The target was an Immunity protein 35 domain-containing protein from Bacteroidota, possibly one domain of it, with the sequence: MITVEQARDIALAELARALPKYDFVLLDDETVTMPYGWIFWYNTRKYLETGDIMASTPGNAPFVVERSDGRIHYLPTGVPFPEALRKVERIIEAR

The starting binder was a nanobody, numbered here sequentially rather than by an antibody scheme: QVQLVESGGGLVQPGRSLRLSCAASGYDFRFISMAWYRQAPGKQRELVASILRKGRTAYADSVKGRFTISRDNGKNTVYLQMNSLKPEDTAVYYCNVEDYDYWGQGTQVTVSS

Structure prediction before any mutation:
């Protein structure tokens, strides 16, 4: 089991590792806590700091960090969010 | 099936106010960001205001201080309060799930003396 602080550190490391093209930051006030983990959203630092709608990037896939072991699951972006989330939940349930 | 229905548009004089509504269905509203866009004739659709799942808002510079986006998750509805309307605000207004490609018919806002 991991803490929300550990999950946030994992999420920050993931942004730095996988998505370095933009200066992405977590939108901490948007993080959703679930029994199985945390769903993280992110956008550019400029968007977060300024509220400049033009600094926002489209198509940012949110991701889950699992509570049990910190495994990361990105939500698919080509489908409605409830369906995307359900797909990830099925994977987690099967573990 | 995802559905978005805009309403509240109309013809108003400069300086007046309108409130647009966007009723959404087929979503778990806890998890989605919503936005208002507008498209004037001959122009590209532009993002006007956004509201994230937990209430963070952002605005285009042209509407800051005049427009307010809000949401009522109990009614699956997003609002755009438009004050101090100007002729430049004339457009068809669309609501949308931010970063998701579903568009309704929109609602026409015309600001003219």

The site combined acidic residues, D29 and E30, with a nonpolar patch around V32, M34, W41 and F81, a loop at G51 leading into I53, and another loop at P80. The binder's CDR2 faced the acidic residues and reached toward G51, its CDR1 met the nonpolar patch, and its CDR3 lay against P80. All structures and binding outcomes described here were predicted computationally, not measured. Each variant was built on, and compared with, the best design so far, called the template.

The variant G55->L was a poorer predicted binder. In the template, this CDR2 glycine only grazed the target's E30; with leucine, the complex could not be modelled reliably. Glycine permits backbone angles that other residues resist, so the loop's shape may have depended on it.

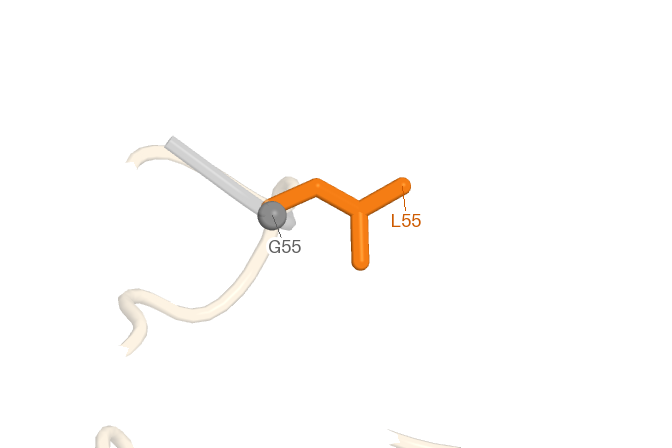
G55->L, with the old side chain in gray and the new in orange; target residues, blue in the close-ups, are too distant to appear here. In every panel, a dashed line is a polar contact in that particular model; the text goes by what most predictions agree on, which may be fewer bonds.

F31->N, in CDR1, was predicted to weaken binding. The phenylalanine had rested against the target's V32, M34 and F81, and without it no dependable binding geometry emerged. A small polar amide is probably a poor cover for such an oily surface.

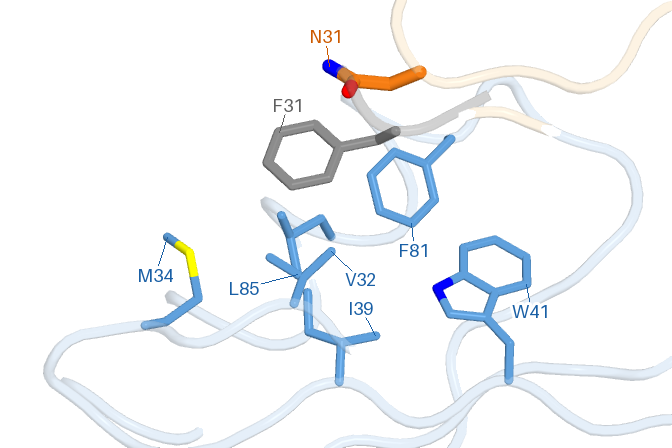
F31->N beside the target's V32, M34, W41 and F81.

Y27->K/Y100->M ranked about level with the template and was not kept. Binder position 27 lost its faint contact with the target's P82, and M100 only brushed P80, where tyrosine had lain against V79 and P80. Elsewhere, the binder's R56 gained contacts with target L27 and E30, and its Y59 made a backbone hydrogen bond to target G51. Either the tyrosines contributed little or these gains offset their loss.

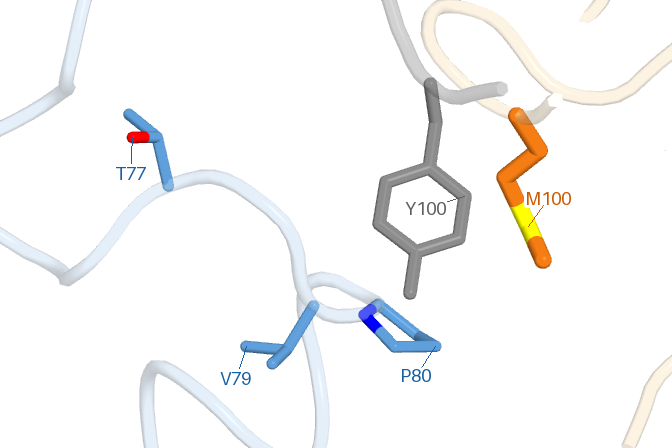
Y100->M near the target's T77, V79 and P80.

R56->Q was computed to be unfavorable. The CDR2 arginine had formed a salt bridge with the target's D29, and the variant's placement was uncertain. Glutamine presumably gave up the charge pairing without offering anything in exchange.

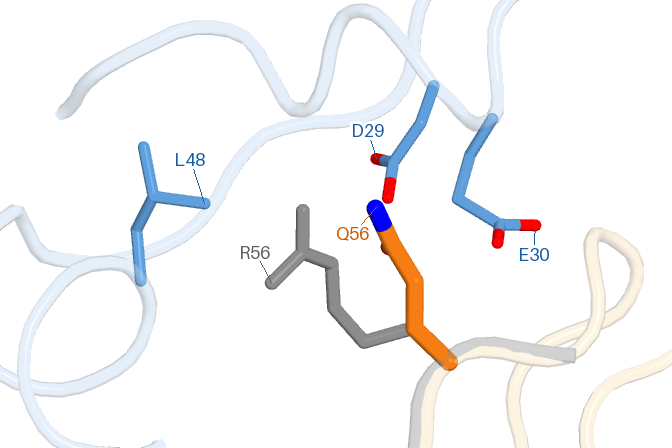
R56->Q laid onto the template's pose, with the target's D29, E30 and L48.

D28->E left predicted binding essentially unchanged, and the template stood. The CDR1 aspartate had just reached the target's P82, while glutamate made no lasting contact. A conservative change at the rim evidently mattered little.

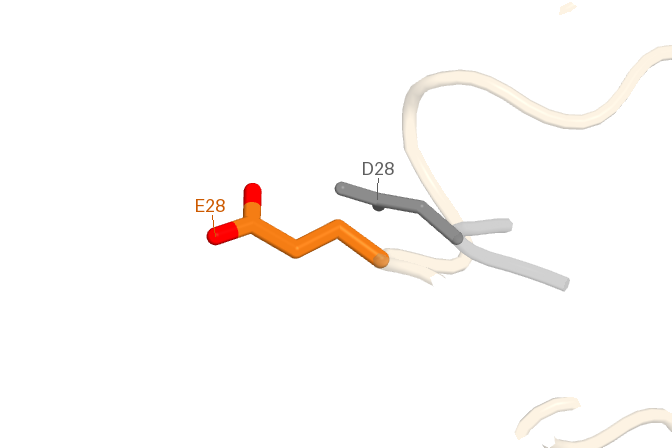
D28->E, with no target residue near enough to be drawn.

Y27->W ranked lower and gave no trustworthy model of the complex. The tyrosine's marginal contact with the target's P82 does not explain this. Since lysine had been tolerated here in a double mutant, the bulk of the indole may have been responsible.

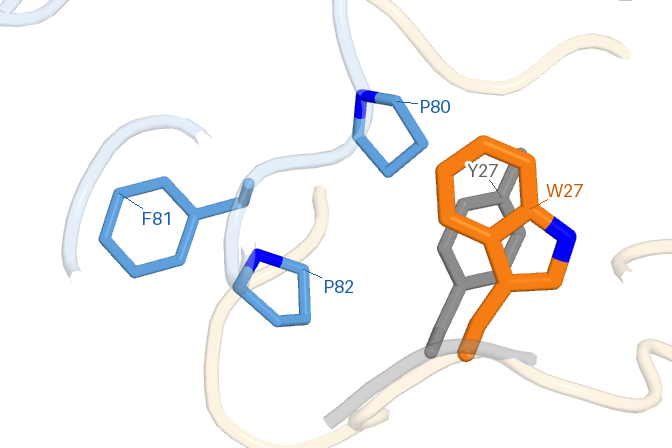
Y27->W next to the target's P80, F81 and P82.

The pair G55->I/R56->D was predicted to weaken binding, and its pose was unresolved. It replaced the glycine near the target's E30 with a branched residue and turned the salt-bridge partner of target D29 into a like charge. Loop strain and repulsion are both plausible causes, but they cannot be separated.

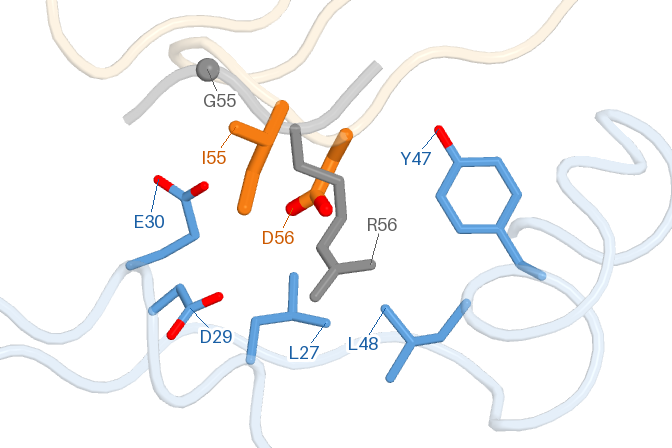
G55->I/R56->D with the target's D29, E30, Y47 and L48.

L52->V/Y100->H was also a poorer predicted binder, with no settled position on the target. The binder's L52 had touched target E30, and its Y100 had covered V79 and P80. Valine shortens the reach of CDR2 and histidine makes the CDR3 contact more polar; either might account for the result.

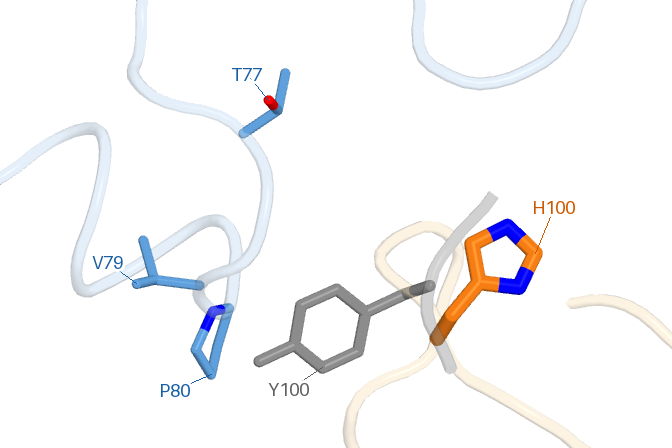
Y100->H facing the target's T77, V79 and P80.

L52->F was computed to be unfavorable. Leucine had fitted against the target's E30, whereas the phenylalanine variant could not be placed with confidence. A rigid ring may have been the wrong shape for this space.

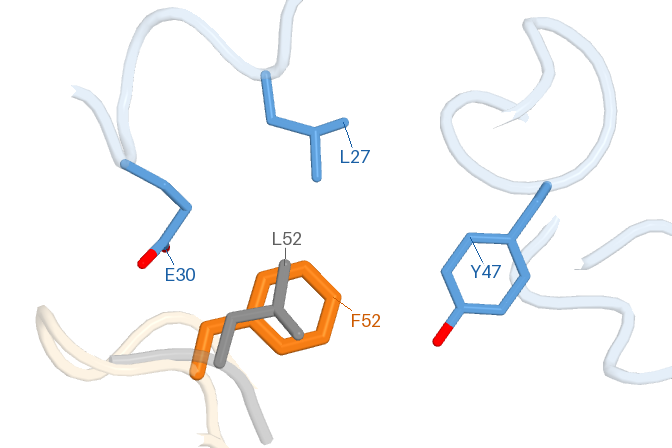
L52->F among the target's L27, E30 and Y47.

F31->T/K54->F ranked below the template and yielded no reliable pose. It removed the binder's ring from target V32, M34 and F81, along with a lysine that had lain along E30 and hydrogen-bonded to E30 and the T31 backbone. Losing F31 had already been costly alone, so the effect of changing K54 remained unknown.

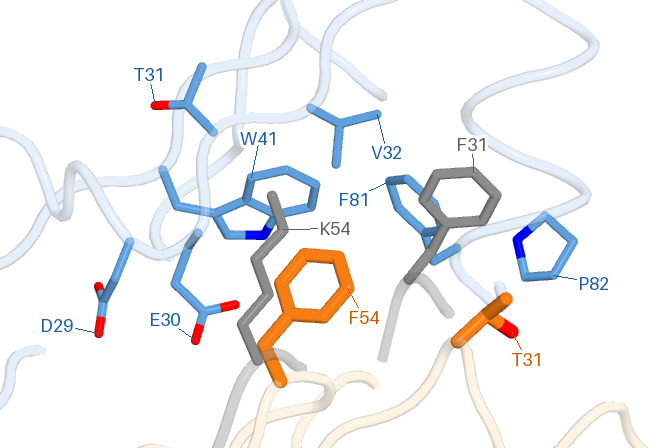
F31->T/K54->F with the target's D29, E30, T31, V32 and F81.

R56->F was predicted to strengthen binding greatly and became the template. The salt bridge to target D29 disappeared, but the ring settled against E30, Y47 and L48. The backbones of binder residues 55 and 56 now hydrogen-bonded to target E30, and Y59 paired its backbone with those of target G51 and I53. Burying a ring against nonpolar neighbors was apparently worth more than a charge pair, which competes with water, and it may have seated the whole loop more closely. Glutamine and aspartate had offered no such surface.

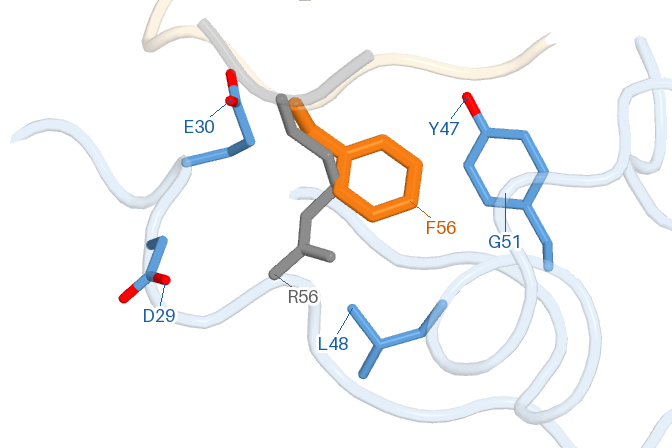
R56->F with the target's D29, E30, Y47 and L48.

L52->M/Y59->R was a better predicted binder, and both mutations were carried forward. Where leucine had touched only the target's E30, methionine also reached L27 and W41, perhaps because its flexible, unbranched chain fitted where valine and phenylalanine had not. R59 kept the backbone pairing and added side-chain hydrogen bonds to the backbone of target T50 and G51. Nearby, binder A60 took over from A58 against target I53, and binder K64 lost a hydrogen bond to T50. Neither mutation was tested alone, so the credit belongs to the pair.

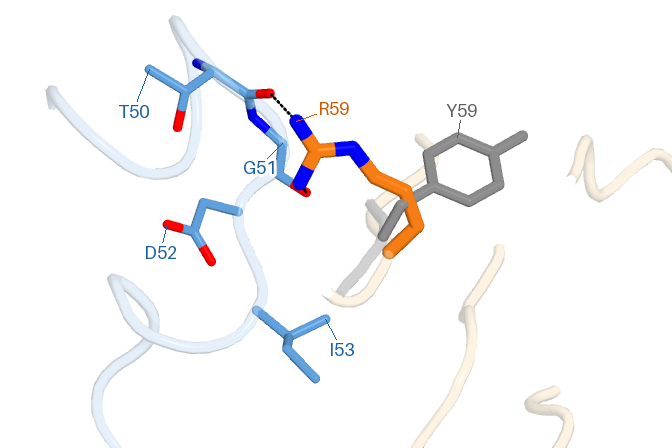
Y59->R alongside the target's T50, G51, D52 and I53.

R53->T/R59->K ranked far lower. The binder's R53 had lain against target V32 and W41 and hydrogen-bonded to the E30 backbone; threonine made only a bond from its own backbone to E30. K59 preserved the backbone pairing but lacked arginine's bonds to target T50 and G51, and binder A60 left target I53. New contacts from binder Y27 and Y100 to target P80 and V79 did not compensate. Both ends of the CDR2 contact were thinned, and either could have driven the decline.

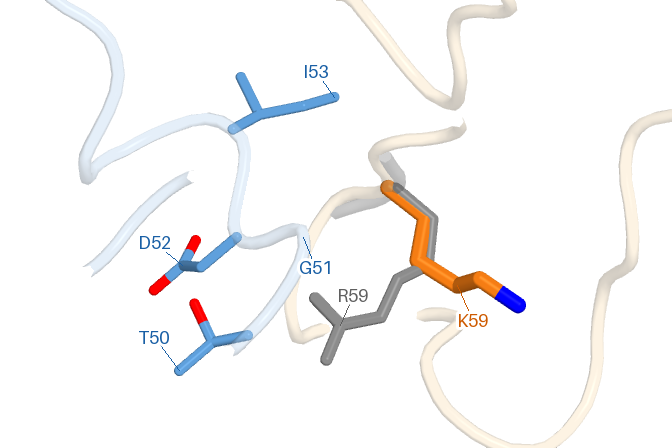
R59->K by the target's T50, G51, D52 and I53.

D99->F, in CDR3, was computed to be unfavorable. Aspartate had only skimmed the target's V79 and P80, while phenylalanine lay against P62 and T77. The contacts do not explain the loss, but they show that touching more surface need not improve a design.

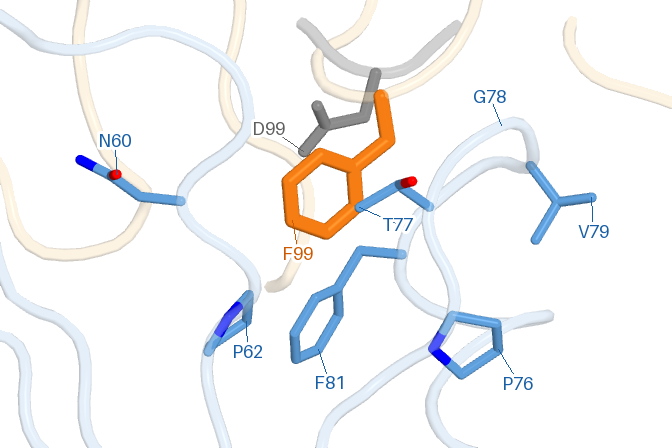
D99->F near the target's P62, T77 and V79.

T57->V/R59->Q was predicted to weaken binding. Binder position 57 stayed in marginal contact with the target's G51. Glutamine, like lysine, kept the backbone pairing with target G51 and I53 but lost the side-chain bonds to T50 and G51. This suggests that arginine's guanidinium, with its several donors, suited the loop's carbonyls, although the valine may also have contributed.

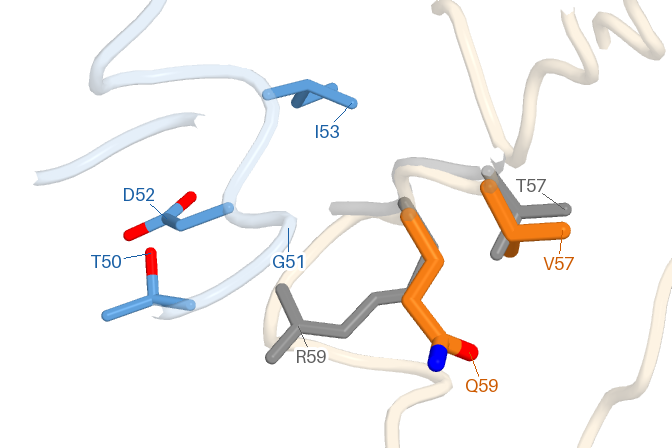
T57->V/R59->Q with the target's T50, G51, D52 and I53.

Y100->Q made no appreciable difference to predicted binding and was not adopted. Glutamine lay against the target's P80 as tyrosine had, suggesting that this contact did not require a ring.

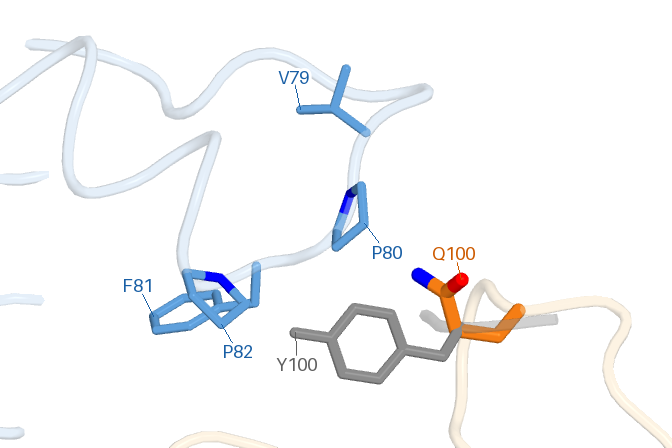
Y100->Q beside the target's V79, P80 and F81.

R53->H ranked higher and became the template. Histidine retained arginine's contact with target W41 and its hydrogen bond to the E30 backbone, and it added a close fit against E30 and a bond to it from the binder's own backbone. It no longer touched target V32, which the binder's F31 now covered. A compact ring that can also hydrogen-bond probably suited this spot, whereas threonine had not reached W41.

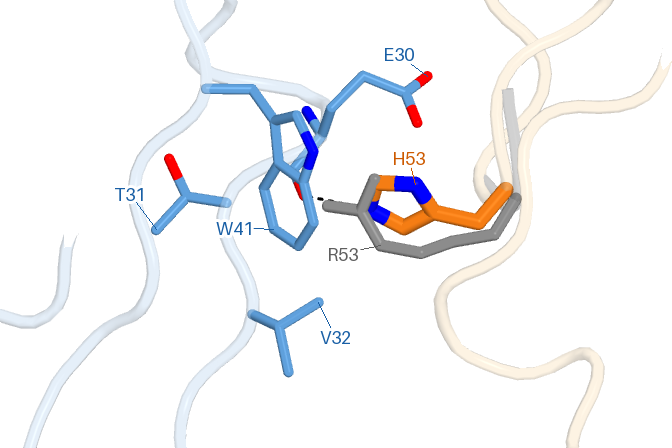
R53->H among the target's E30, T31, V32 and W41.

A58->Q was a much poorer predicted binder, and no credible pose was found. The alanine had sat snugly against the target's Y47 and G51. A longer, polar side chain probably had no room there and may have disturbed the backbone pairing next door.

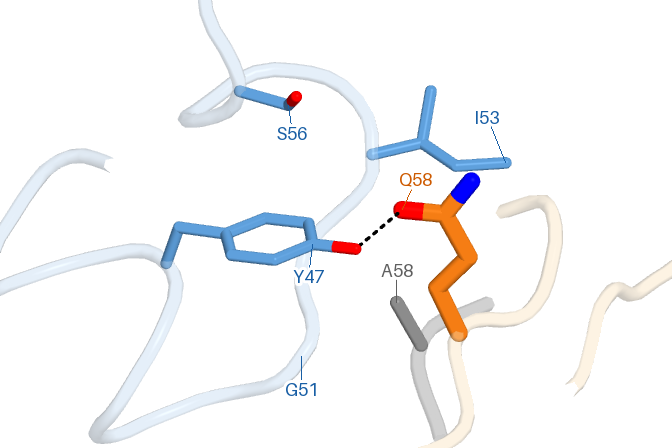
A58->Q with the target's Y47, G51 and I53.

The best design carried L52->M/R53->H/R56->F/Y59->R, all in CDR2. It ranked far higher than the start, and its interface was modelled with confidence. Its sequence was: QVQLVESGGGLVQPGRSLRLSCAASGYDFRFISMAWYRQAPGKQRELVASIMHKGFTARADSVKGRFTISRDNGKNTVYLQMNSLKPEDTAVYYCNVEDYDYWGQGTQVTVSS

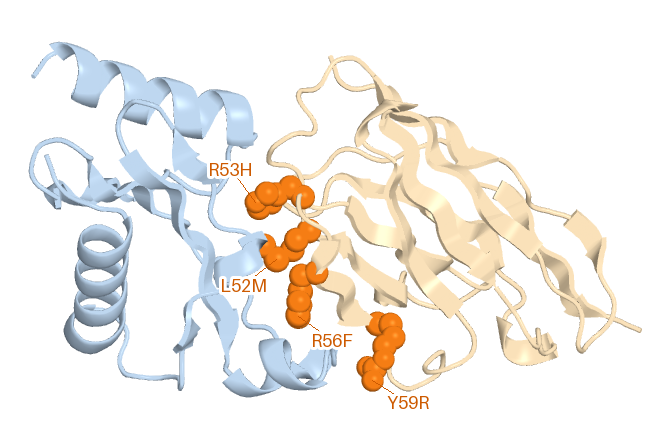
The final complex, with the target in pale blue, the binder in pale orange and the side chains that differ from the start as orange spheres.

For this target, the predictions favored a binder whose CDR2 wrapped around the target's E30, hydrogen-bonding to it through the backbone of residues 53 to 56, and then paired with the backbone of target G51 and I53. The clearest side-chain preference was phenylalanine at binder position 56, against target Y47 and L48, with histidine at 53 also favored against W41. Flexible methionine at 52 and arginine at 59, which bonded to the target loop's backbone, were favored as a pair. In CDR1, F31 supplied the large nonpolar group that the target's V32, M34, F81 and L85 appeared to need.

The predictions argued against enlarging binder G55 or A58, placing small polar residues at 31, using glutamine or an acid at 56, shortening R59, and adding bulky rings at 27, 52 or 99. Binder positions 28 and 100 accepted some substitutions without benefit. Despite the acidic residues at the site, close nonpolar fit and backbone hydrogen bonds appeared to count for more than salt bridges.